# Shaping a nanobody against the flagellar rod protein FlgB

FlgB is a protein of the rod in the bacterial flagellar basal body. The target here came from a Bacillota bacterium, and the binder was a 125-residue nanobody.

Target sequence: MLGDNTLTILSKALDALSLRHEVIADNIANVNTPGFKAKYVRFEDELKAAASRGDLAAFRPVIEEDQLAVRADGNSVDIDLENARLAETSITYSAISQLVSSRFSLLKYVISEGRR

Starting nanobody: EVQLVESGGGLVQPGGSLRLSCAASGFSISDYTMAWFRQAPGKEREGVSGIDHRRNILYYADSVKGRFTISSDNAKNTVYLQMNSLRPEDTAVYYCARLSPSSRFNIAASTVDYWGKGTLVTVSS

Here is the predicted structure of the unmutated complex.
């Protein structure tokens, strides 16, 4: 795949951010579920390491339980933290989406100059 | 018939390593979330690690992250758990499990469809 290693990295990041968004939404939906343990998706260091090794096919995001305080009903969701993480995830997703768009626009520009 | 057969347990000194294997039959592991659980004497079973090939997700309990690695060989229909830097607290019967398709991001015993027979891991000097 000529010249698309960066696009593969960005695509993997978008997939991982989408998963992170889903997990945060699931935490928020369970803010009142007794015993529910909030979870968090980690991927940035793992993706960086996989990219450095040239082994992006093996990259997988990781779901972990948060080590947050547990309420009396056993639930560990902190709704303010989850909302902050959701906003951060959305901002990061938009930034990466723009980078992907810019990459495709550059490719279309190069191709439209008559170069084959 | 769905079967999950664990192997690789044993006695090991603190700081040592073991690799557990879970041979599955009756279904393809690539269609499910597969997980390892453990149960120490007098405690409830707890999720240790999981792998979901459909969504390309790994799960690790906080107590084992950085020390345990889950992997699979789909051609052999086998899931592995590489356990490094073992501690006495890791002493338990380890179970392979197939999770319900309705499971979401939860590696809990209540989400398990099928359990393996278990393999004992003892970490003691």
């Amino acid at each position: 795949m000529l010249g698309d290693n960066t696009l593969t990295i960005l695509s993997k990041a978008l997939d991982a951010l989408s998963l992170r968004h889903e997990v945060i939404a699931d935490n928020i939906a369970n803010v009142n579920t007794p015993g529910f343990k909030a979870k968090y998706v980690r991927f940035e260091d793992e993706l960086k390491a996989a990219a450095s090794r040239g082994d992006l096919a093996a990259f997988r995001p990781v779901i972990e339980e948060d080590q947050l305080a547990v309420r009396a009903d056993g639930n560990s969701v902190d709704i303010d933290l989850e909302n902050a993480r959701l906003a951060e995830t959305s901002i990061t997703y938009s930034a990466i989406s723009q980078l992907v768009s810019s990459r495709f626009s550059l490719l279309k520009y190069v191709i439209s100059e008559g170069r084959r | 018939e769905v079967q999950l057969v664990e192997s690789g347990g044993g006695l090991v000194q603190p700081g040592g390593s073991l690799r557990l294997s879970c041979a599955a039959s009756g279904f393809s592991i690539s269609d499910y979330t597969m997980a390892w659980f453990r149960q120490a004497p007098g405690k409830e079973r707890e999720g240790v690690s999981g792998i979901d090939h459909r969504r390309n997700i790994l799960y690790y309990a906080d107590s084992v992250k950085g020390r345990f690695t889950i992997s699979s060989d789909n051609a052999k229909n086998t899931v592995y758990l590489q356990m490094n830097s073992l501690r006495p607290e890791d002493t338990a019967v380890y179970y392979c499990a197939r999770l319900s398709p309705s499971s979401r991001f939860n590696i809990a015993a209540s989400t398990v469809d099928y359990w393996g027979k278990g393999t004992l891991v003892t970490v003691s000097s």

The site on FlgB combined a helix (Leu19, Glu22, Val23, Asp26), strand residues (Lys39, Val62 through Glu65) and neighboring loops (Arg60, Pro61, Gln67). Numbering runs sequentially along each chain, without an antibody scheme.

Every structure and outcome here came from computer prediction, not from an assay. Each variant was built on, and compared with, the best design so far, called the parent.

## 1. Position 101

The first variant changed proline 101 to glutamate in CDR3, where the proline had no steady contact with FlgB. The mutation seemed not to matter for predicted binding. The glutamate found no partner either, and the starting design remained the parent.

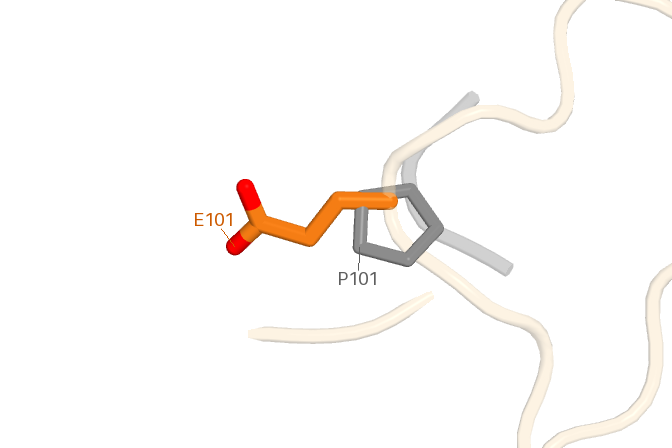
Proline 101 to glutamate, with no target residue near enough to draw; close-ups show old side chains in gray, new ones in orange and target residues in blue. Throughout, dashed lines are the polar contacts of just the one model drawn; a bond that most other predictions lack is treated as absent in the text.

## 2. Positions 55, 58, 104 and 106

This variant changed arginine 55 to aspartate, leucine 58 to valine, arginine 104 to histidine and asparagine 106 to proline. The arginines had formed salt bridges with FlgB's Glu22 and Asp26, respectively. Leu58 lay against the target's Arg60 and Val62 and paired its backbone with Pro61 and Ile63, while Asn106 grazed Lys39.

Binding was predicted to weaken, and the parent stayed. The variant could not be placed reliably, but losing both arginines and bringing an acid toward an acidic helix was a plausible cause.

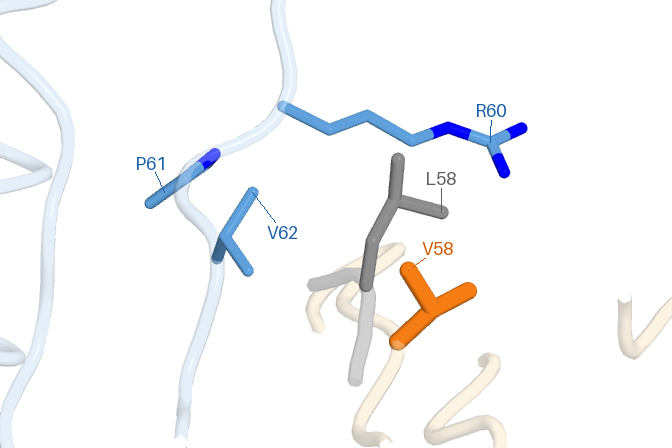
Leucine 58 to valine, with target Arg60, Pro61 and Val62.

## 3. Positions 57, 58, 59 and 104

Here the mutations were isoleucine 57 to phenylalanine, leucine 58 to isoleucine, tyrosine 59 to glutamate and arginine 104 to tyrosine. Ile57 had touched FlgB's Leu19 and Ile63, Leu58 had run along its strand, Tyr59 had met Ile63, and Arg104 had bridged to Asp26.

In the modelled complex, the variant bound less favorably than the parent and was dropped. Its position was uncertain, though it may have suffered from losing a salt bridge and putting a charge beside nonpolar Ile63.

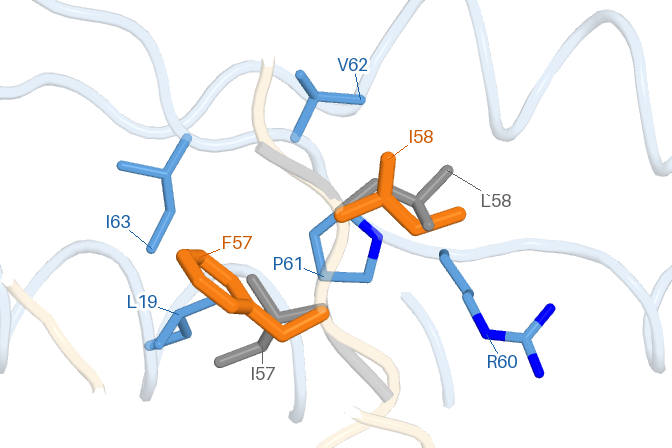
Leucine 58 to isoleucine and isoleucine 57 to phenylalanine, laid onto the parent's pose, with target Leu19 and Arg60 through Ile63.

## 4. Positions 55, 56, 58 and 106

Next came arginine 55 to lysine, asparagine 56 to arginine, leucine 58 to valine and asparagine 106 to leucine. Asn56 had hydrogen-bonded to FlgB's Arg60 and Phe59 backbone. The other old residues met the target's Glu22, strand and Lys39, respectively.

The set was predicted to reduce affinity and was discarded. No dependable pose emerged. The new arginine might have repelled the target's Arg60, but no single mutation could be blamed.

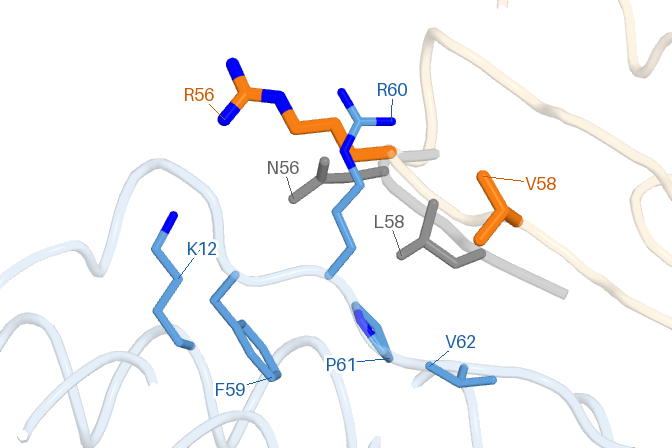
Leucine 58 to valine and asparagine 56 to arginine, with target residues including Phe59, Arg60, Pro61 and Val62.

## 5. Position 52

This variant changed aspartate 52 to leucine, at a CDR2 position with no steady target contact. The mutation seemed to help predicted binding, and the variant became the parent.

The leucine made no lasting contact either, but the pose shifted. The binder's Arg55 now touched FlgB's Leu19 and hydrogen-bonded to Ser18, its Ser102 backbone reached Asn30, and its Asn56 let go of the target. The benefit was probably indirect, perhaps from removing a negative charge near an acidic site or from resettling the loop.

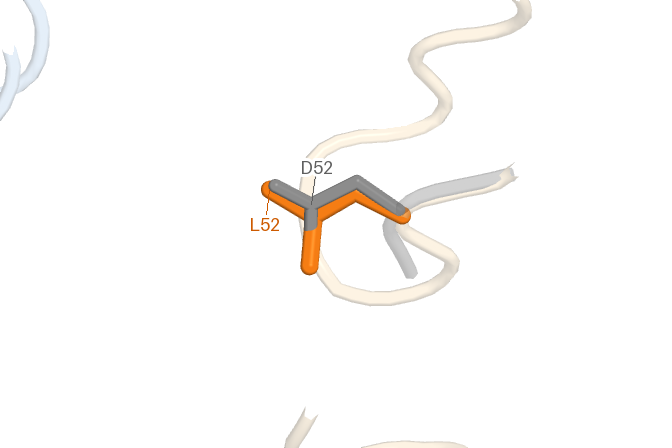
Aspartate 52 to leucine, with the old binder laid onto the new pose and no target residue near enough to draw.

## 6. Positions 102, 104, 105 and 111

The CDR3 mutations here were serine 102 to alanine, arginine 104 to isoleucine, phenylalanine 105 to tryptophan and threonine 111 to alanine. Ser102 had bonded to FlgB's Asn30, Arg104 to Glu22 and Asp26, and Thr111 had rested on Phe36. Phe105 had nestled among the target's Leu19, Glu22, Val23, Asp26 and Ile63.

With these introduced, predicted binding weakened sharply, so the parent stayed. No trustworthy pose was found; lost salt bridges and a bulkier ring were both possible causes.

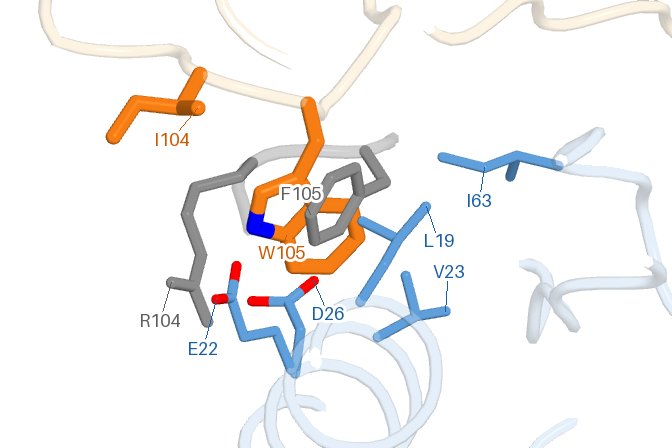
Phenylalanine 105 to tryptophan and arginine 104 to isoleucine, with target Leu19, Glu22, Val23, Asp26 and Ile63.

## 7. Position 105

This variant changed only phenylalanine 105 to histidine, replacing the ring between FlgB's helix and Ile63. In the model it bound far less favorably than the parent and was set aside.

It could not be placed with confidence. Histidine is flat like phenylalanine but much more polar, which probably suited the target's Leu19, Val23 and Ile63 poorly.

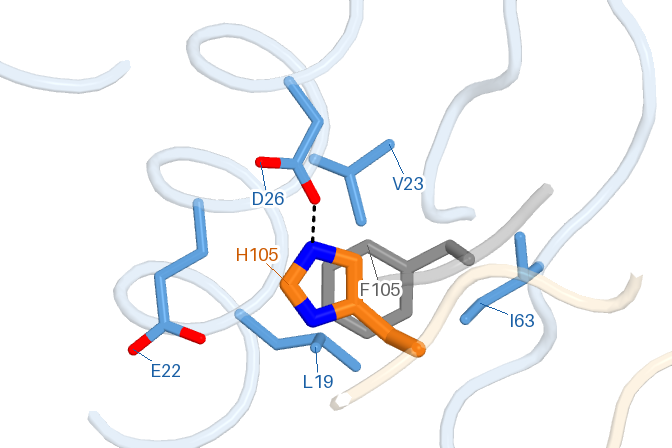
Phenylalanine 105 to histidine, with target Leu19, Glu22, Val23, Asp26 and Ile63.

## 8. Position 59

The next mutation was tyrosine 59 to phenylalanine. In this parent, the tyrosine no longer touched FlgB consistently. Removing its hydroxyl was predicted to enhance affinity, and the variant became the parent.

The phenylalanine had no steady contact either, although the binder's Ile57 regained contact with the target's Leu19. That hinted at a small rearrangement without fully explaining the gain.

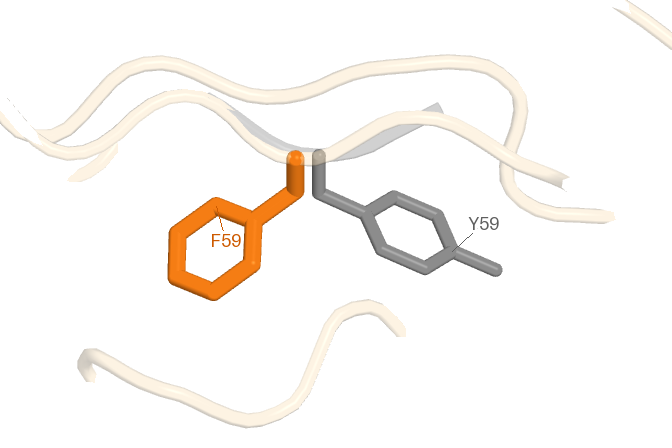
Tyrosine 59 to phenylalanine, with no target residue near enough to draw.

## 9. Position 56

This variant changed asparagine 56 to histidine, where the asparagine now had no regular partner on FlgB. The swap appeared to make no difference to predicted binding. Histidine also stayed clear of the target, and the parent was kept.

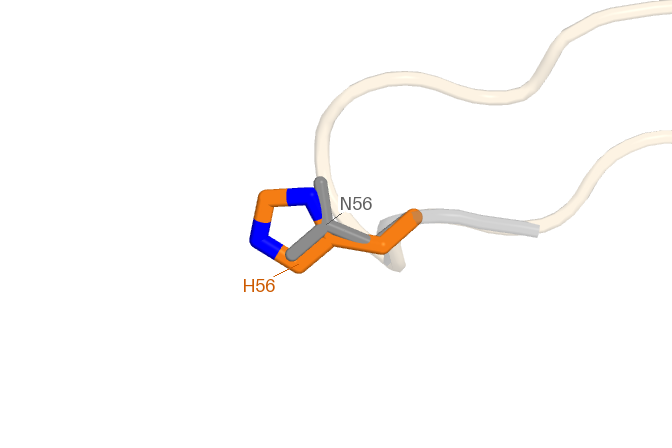
Asparagine 56 to histidine, with no target residue near enough to draw.

## 10. Positions 56, 57, 106 and 108

Asparagine 56 to histidine returned alongside isoleucine 57 to alanine, asparagine 106 to glycine and alanine 108 to serine. Ile57 had touched FlgB's Leu19, and Asn106 its Phe36 and Lys39. The other two had no steady contacts.

With these in place, predicted binding improved, and all were carried into a new parent. The pose shifted: Ala57 met the target's Ile63, His56 brushed Arg60 and Pro61, Gly106 grazed Lys39, and Ser108 stayed free. The binder's Leu58 regained its contact with Arg60 and its backbone pairing with Pro61 and Ile63, while hydrogen bonds to FlgB's Ser18 and Asn30 disappeared.

Smaller side chains may have let CDR2 settle against the target strand, though the credit belonged to the set.

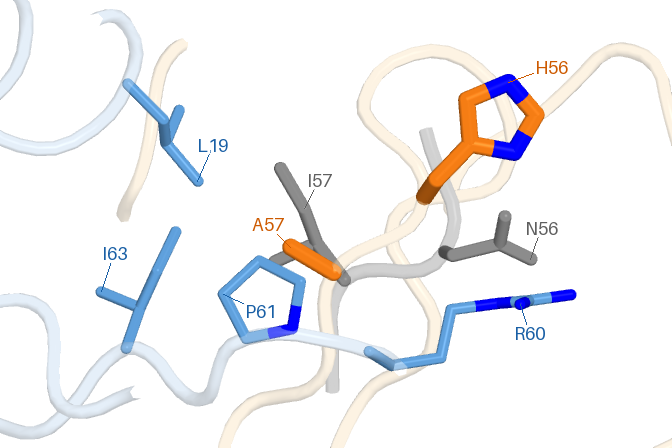
Isoleucine 57 to alanine and asparagine 56 to histidine, with the old binder laid onto the new pose beside target Leu19, Arg60, Pro61 and Ile63.

## 11. Position 100

This variant changed serine 100 to glycine, at a CDR3 position without steady target contact. It bound as favorably as the parent in the model and was not adopted. Glycine likewise left FlgB untouched.

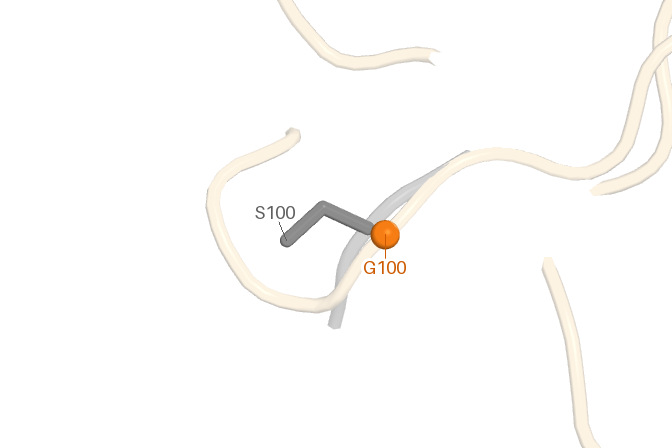
Serine 100 to glycine, with no target residue near enough to draw.

## 12. Positions 56, 57, 59 and 111

Histidine 56 to asparagine, alanine 57 to isoleucine and phenylalanine 59 to tyrosine restored starting residues, joined by threonine 111 to glutamate. His56 had brushed FlgB's Arg60 and Pro61, Ala57 had touched Ile63, and Phe59 now lay against Ile63 and Glu65. Thr111 had no steady partner.

The combination was predicted to reduce affinity greatly, and the parent stayed. Yet Asn56 hydrogen-bonded to the target's Arg60, Ile57 reached Leu19, Pro61 and Ile63, and Tyr59 kept the ring's contacts. Glu111 remained unengaged. The binder's Lys65 came close to FlgB's Arg42, a possible source of repulsion, but the contacts explained little of so large a loss.

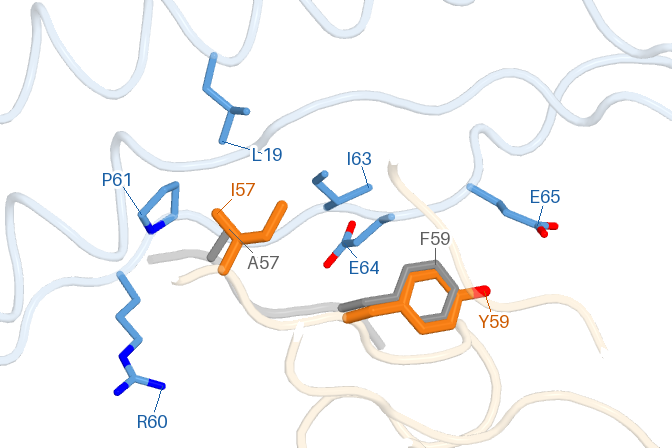
Alanine 57 to isoleucine and phenylalanine 59 to tyrosine, with target residues including Leu19, Pro61, Ile63 and Glu65.

## 13. Positions 55, 56, 58 and 59

This variant changed arginine 55 to lysine, histidine 56 to aspartate, leucine 58 to tryptophan and phenylalanine 59 to tryptophan. The old residues spanned FlgB's Glu22, Arg60, Pro61, Ile63 and Glu65.

The set seemed to hurt predicted binding badly and was dropped. Lys55 kept the bridge to the target's Glu22 and touched Leu19, Asp56 bridged to Arg60, and Trp58 preserved the backbone pairing. Trp59 lost contact with Glu65, and the binder's Lys65 again approached FlgB's Arg42. The adjacent tryptophans may have been too bulky to sit well along the strand.

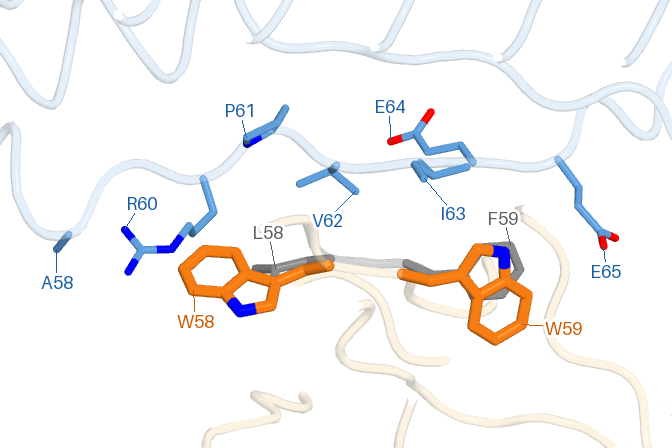
Leucine 58 and phenylalanine 59 to tryptophan, with target residues including Arg60 through Glu65.

## 14. Position 28

In CDR1, serine 28 to threonine altered a residue with no steady hold on FlgB. With it introduced, predicted binding stayed about the same. Threonine added no contact, and the parent was retained.

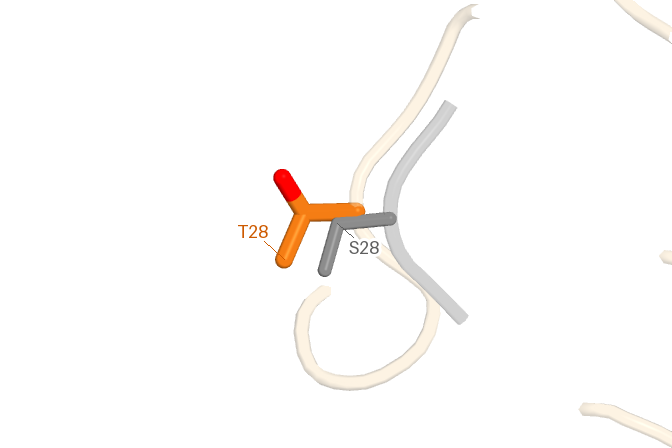
Serine 28 to threonine, with no target residue near enough to draw.

## 15. Positions 58, 59, 104 and 106

These mutations were leucine 58 to tyrosine, phenylalanine 59 to histidine, arginine 104 to threonine and glycine 106 to glutamine. Leu58 and Phe59 had lined FlgB's strand, Arg104 had bridged to Asp26, and Gly106 had grazed Lys39.

The modelled variant bound far less favorably than the parent, which stayed. Its pose was unresolved, but more polar strand contacts and a missing salt bridge could both have contributed.

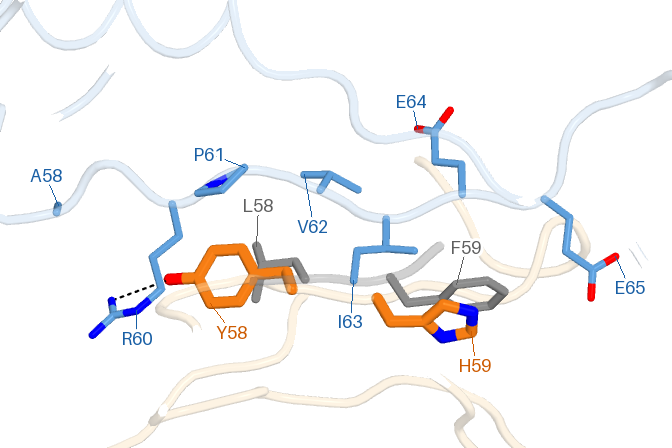
Leucine 58 to tyrosine and phenylalanine 59 to histidine, with target residues including Arg60 through Glu65.

## 16. Positions 56, 103, 105 and 106

This variant changed histidine 56 to aspartate, serine 103 to alanine, phenylalanine 105 to proline and glycine 106 to serine. Phe105 had sat between FlgB's helix and Ile63, His56 and Gly106 had made only glancing contacts, and Ser103 had no steady ones.

The set was predicted to preserve affinity, so the parent stayed. Pro105 kept the target's Leu19, Glu22 and Val23 but lost Asp26 and Ile63. Ser106 hydrogen-bonded to Asp26, Asp56 bridged to Arg60, and Ala103 stayed free. The binder's Leu52 met Ile63 as Ala57 left it, and its Phe59 reached Lys39. These additions may have compensated for the smaller, still nonpolar residue at 105.

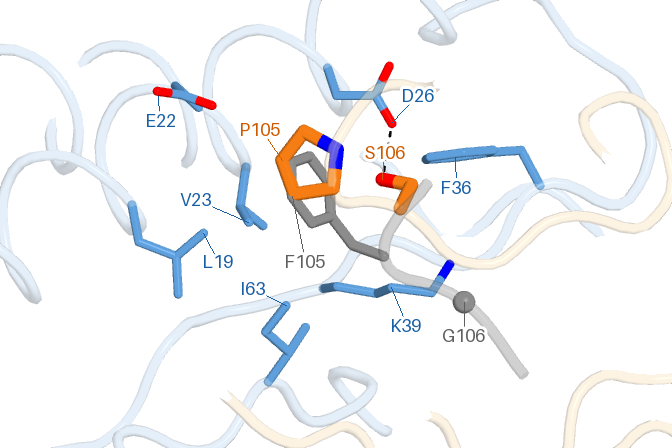
Phenylalanine 105 to proline and glycine 106 to serine, with target residues including Leu19, Glu22, Val23, Asp26, Lys39 and Ile63.

## The resulting design

Variant 10 was the best overall, carrying Leu52, His56, Ala57, Phe59, Gly106 and Ser108. It was predicted to bind far better than the start, with moderate confidence in the interface.

Final nanobody: EVQLVESGGGLVQPGGSLRLSCAASGFSISDYTMAWFRQAPGKEREGVSGILHRRHALFYADSVKGRFTISSDNAKNTVYLQMNSLRPEDTAVYYCARLSPSSRFGISASTVDYWGKGTLVTVSS

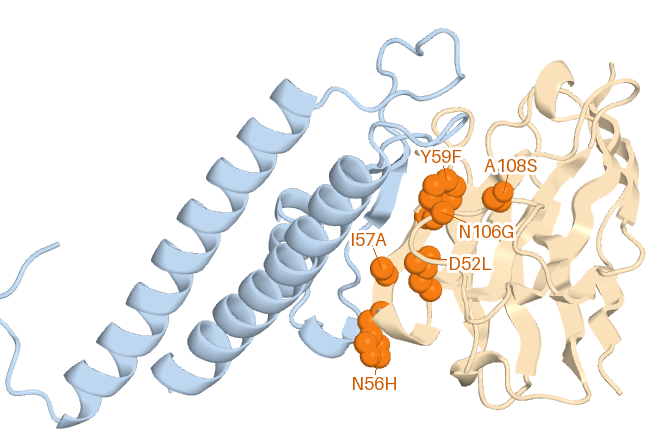
The whole final complex, with FlgB in pale blue, the nanobody in pale orange and side chains that differ from the start as orange spheres.

## What FlgB wants from a binder

The predictions favored a nonpolar side chain at binder position 105, against the target's Leu19 and Val23. Phenylalanine also reached Ile63, and proline was tolerated alongside other mutations. Beside it, binder arginines 55 and 104 matched FlgB's Glu22 and Asp26.

Along the target strand, the predictions favored backbone pairing through the binder's Leu58, with Ala57 and Phe59 against Ile63. Framework residues Tyr60, Asp62 and Lys65 extended the interface to FlgB's Val62, Gln67 and Glu64, respectively. Every variant replacing Arg55, Leu58 or Arg104 fared worse, though always with other mutations present.

Leucine over aspartate at binder position 52 and phenylalanine over tyrosine at 59 each helped individually, while small residues at 57 and 106 belonged to a favorable group. The predictions argued most clearly against polar histidine at 105, and more tentatively against bulky rings at 58 or bringing the binder's Lys65 near FlgB's Arg42.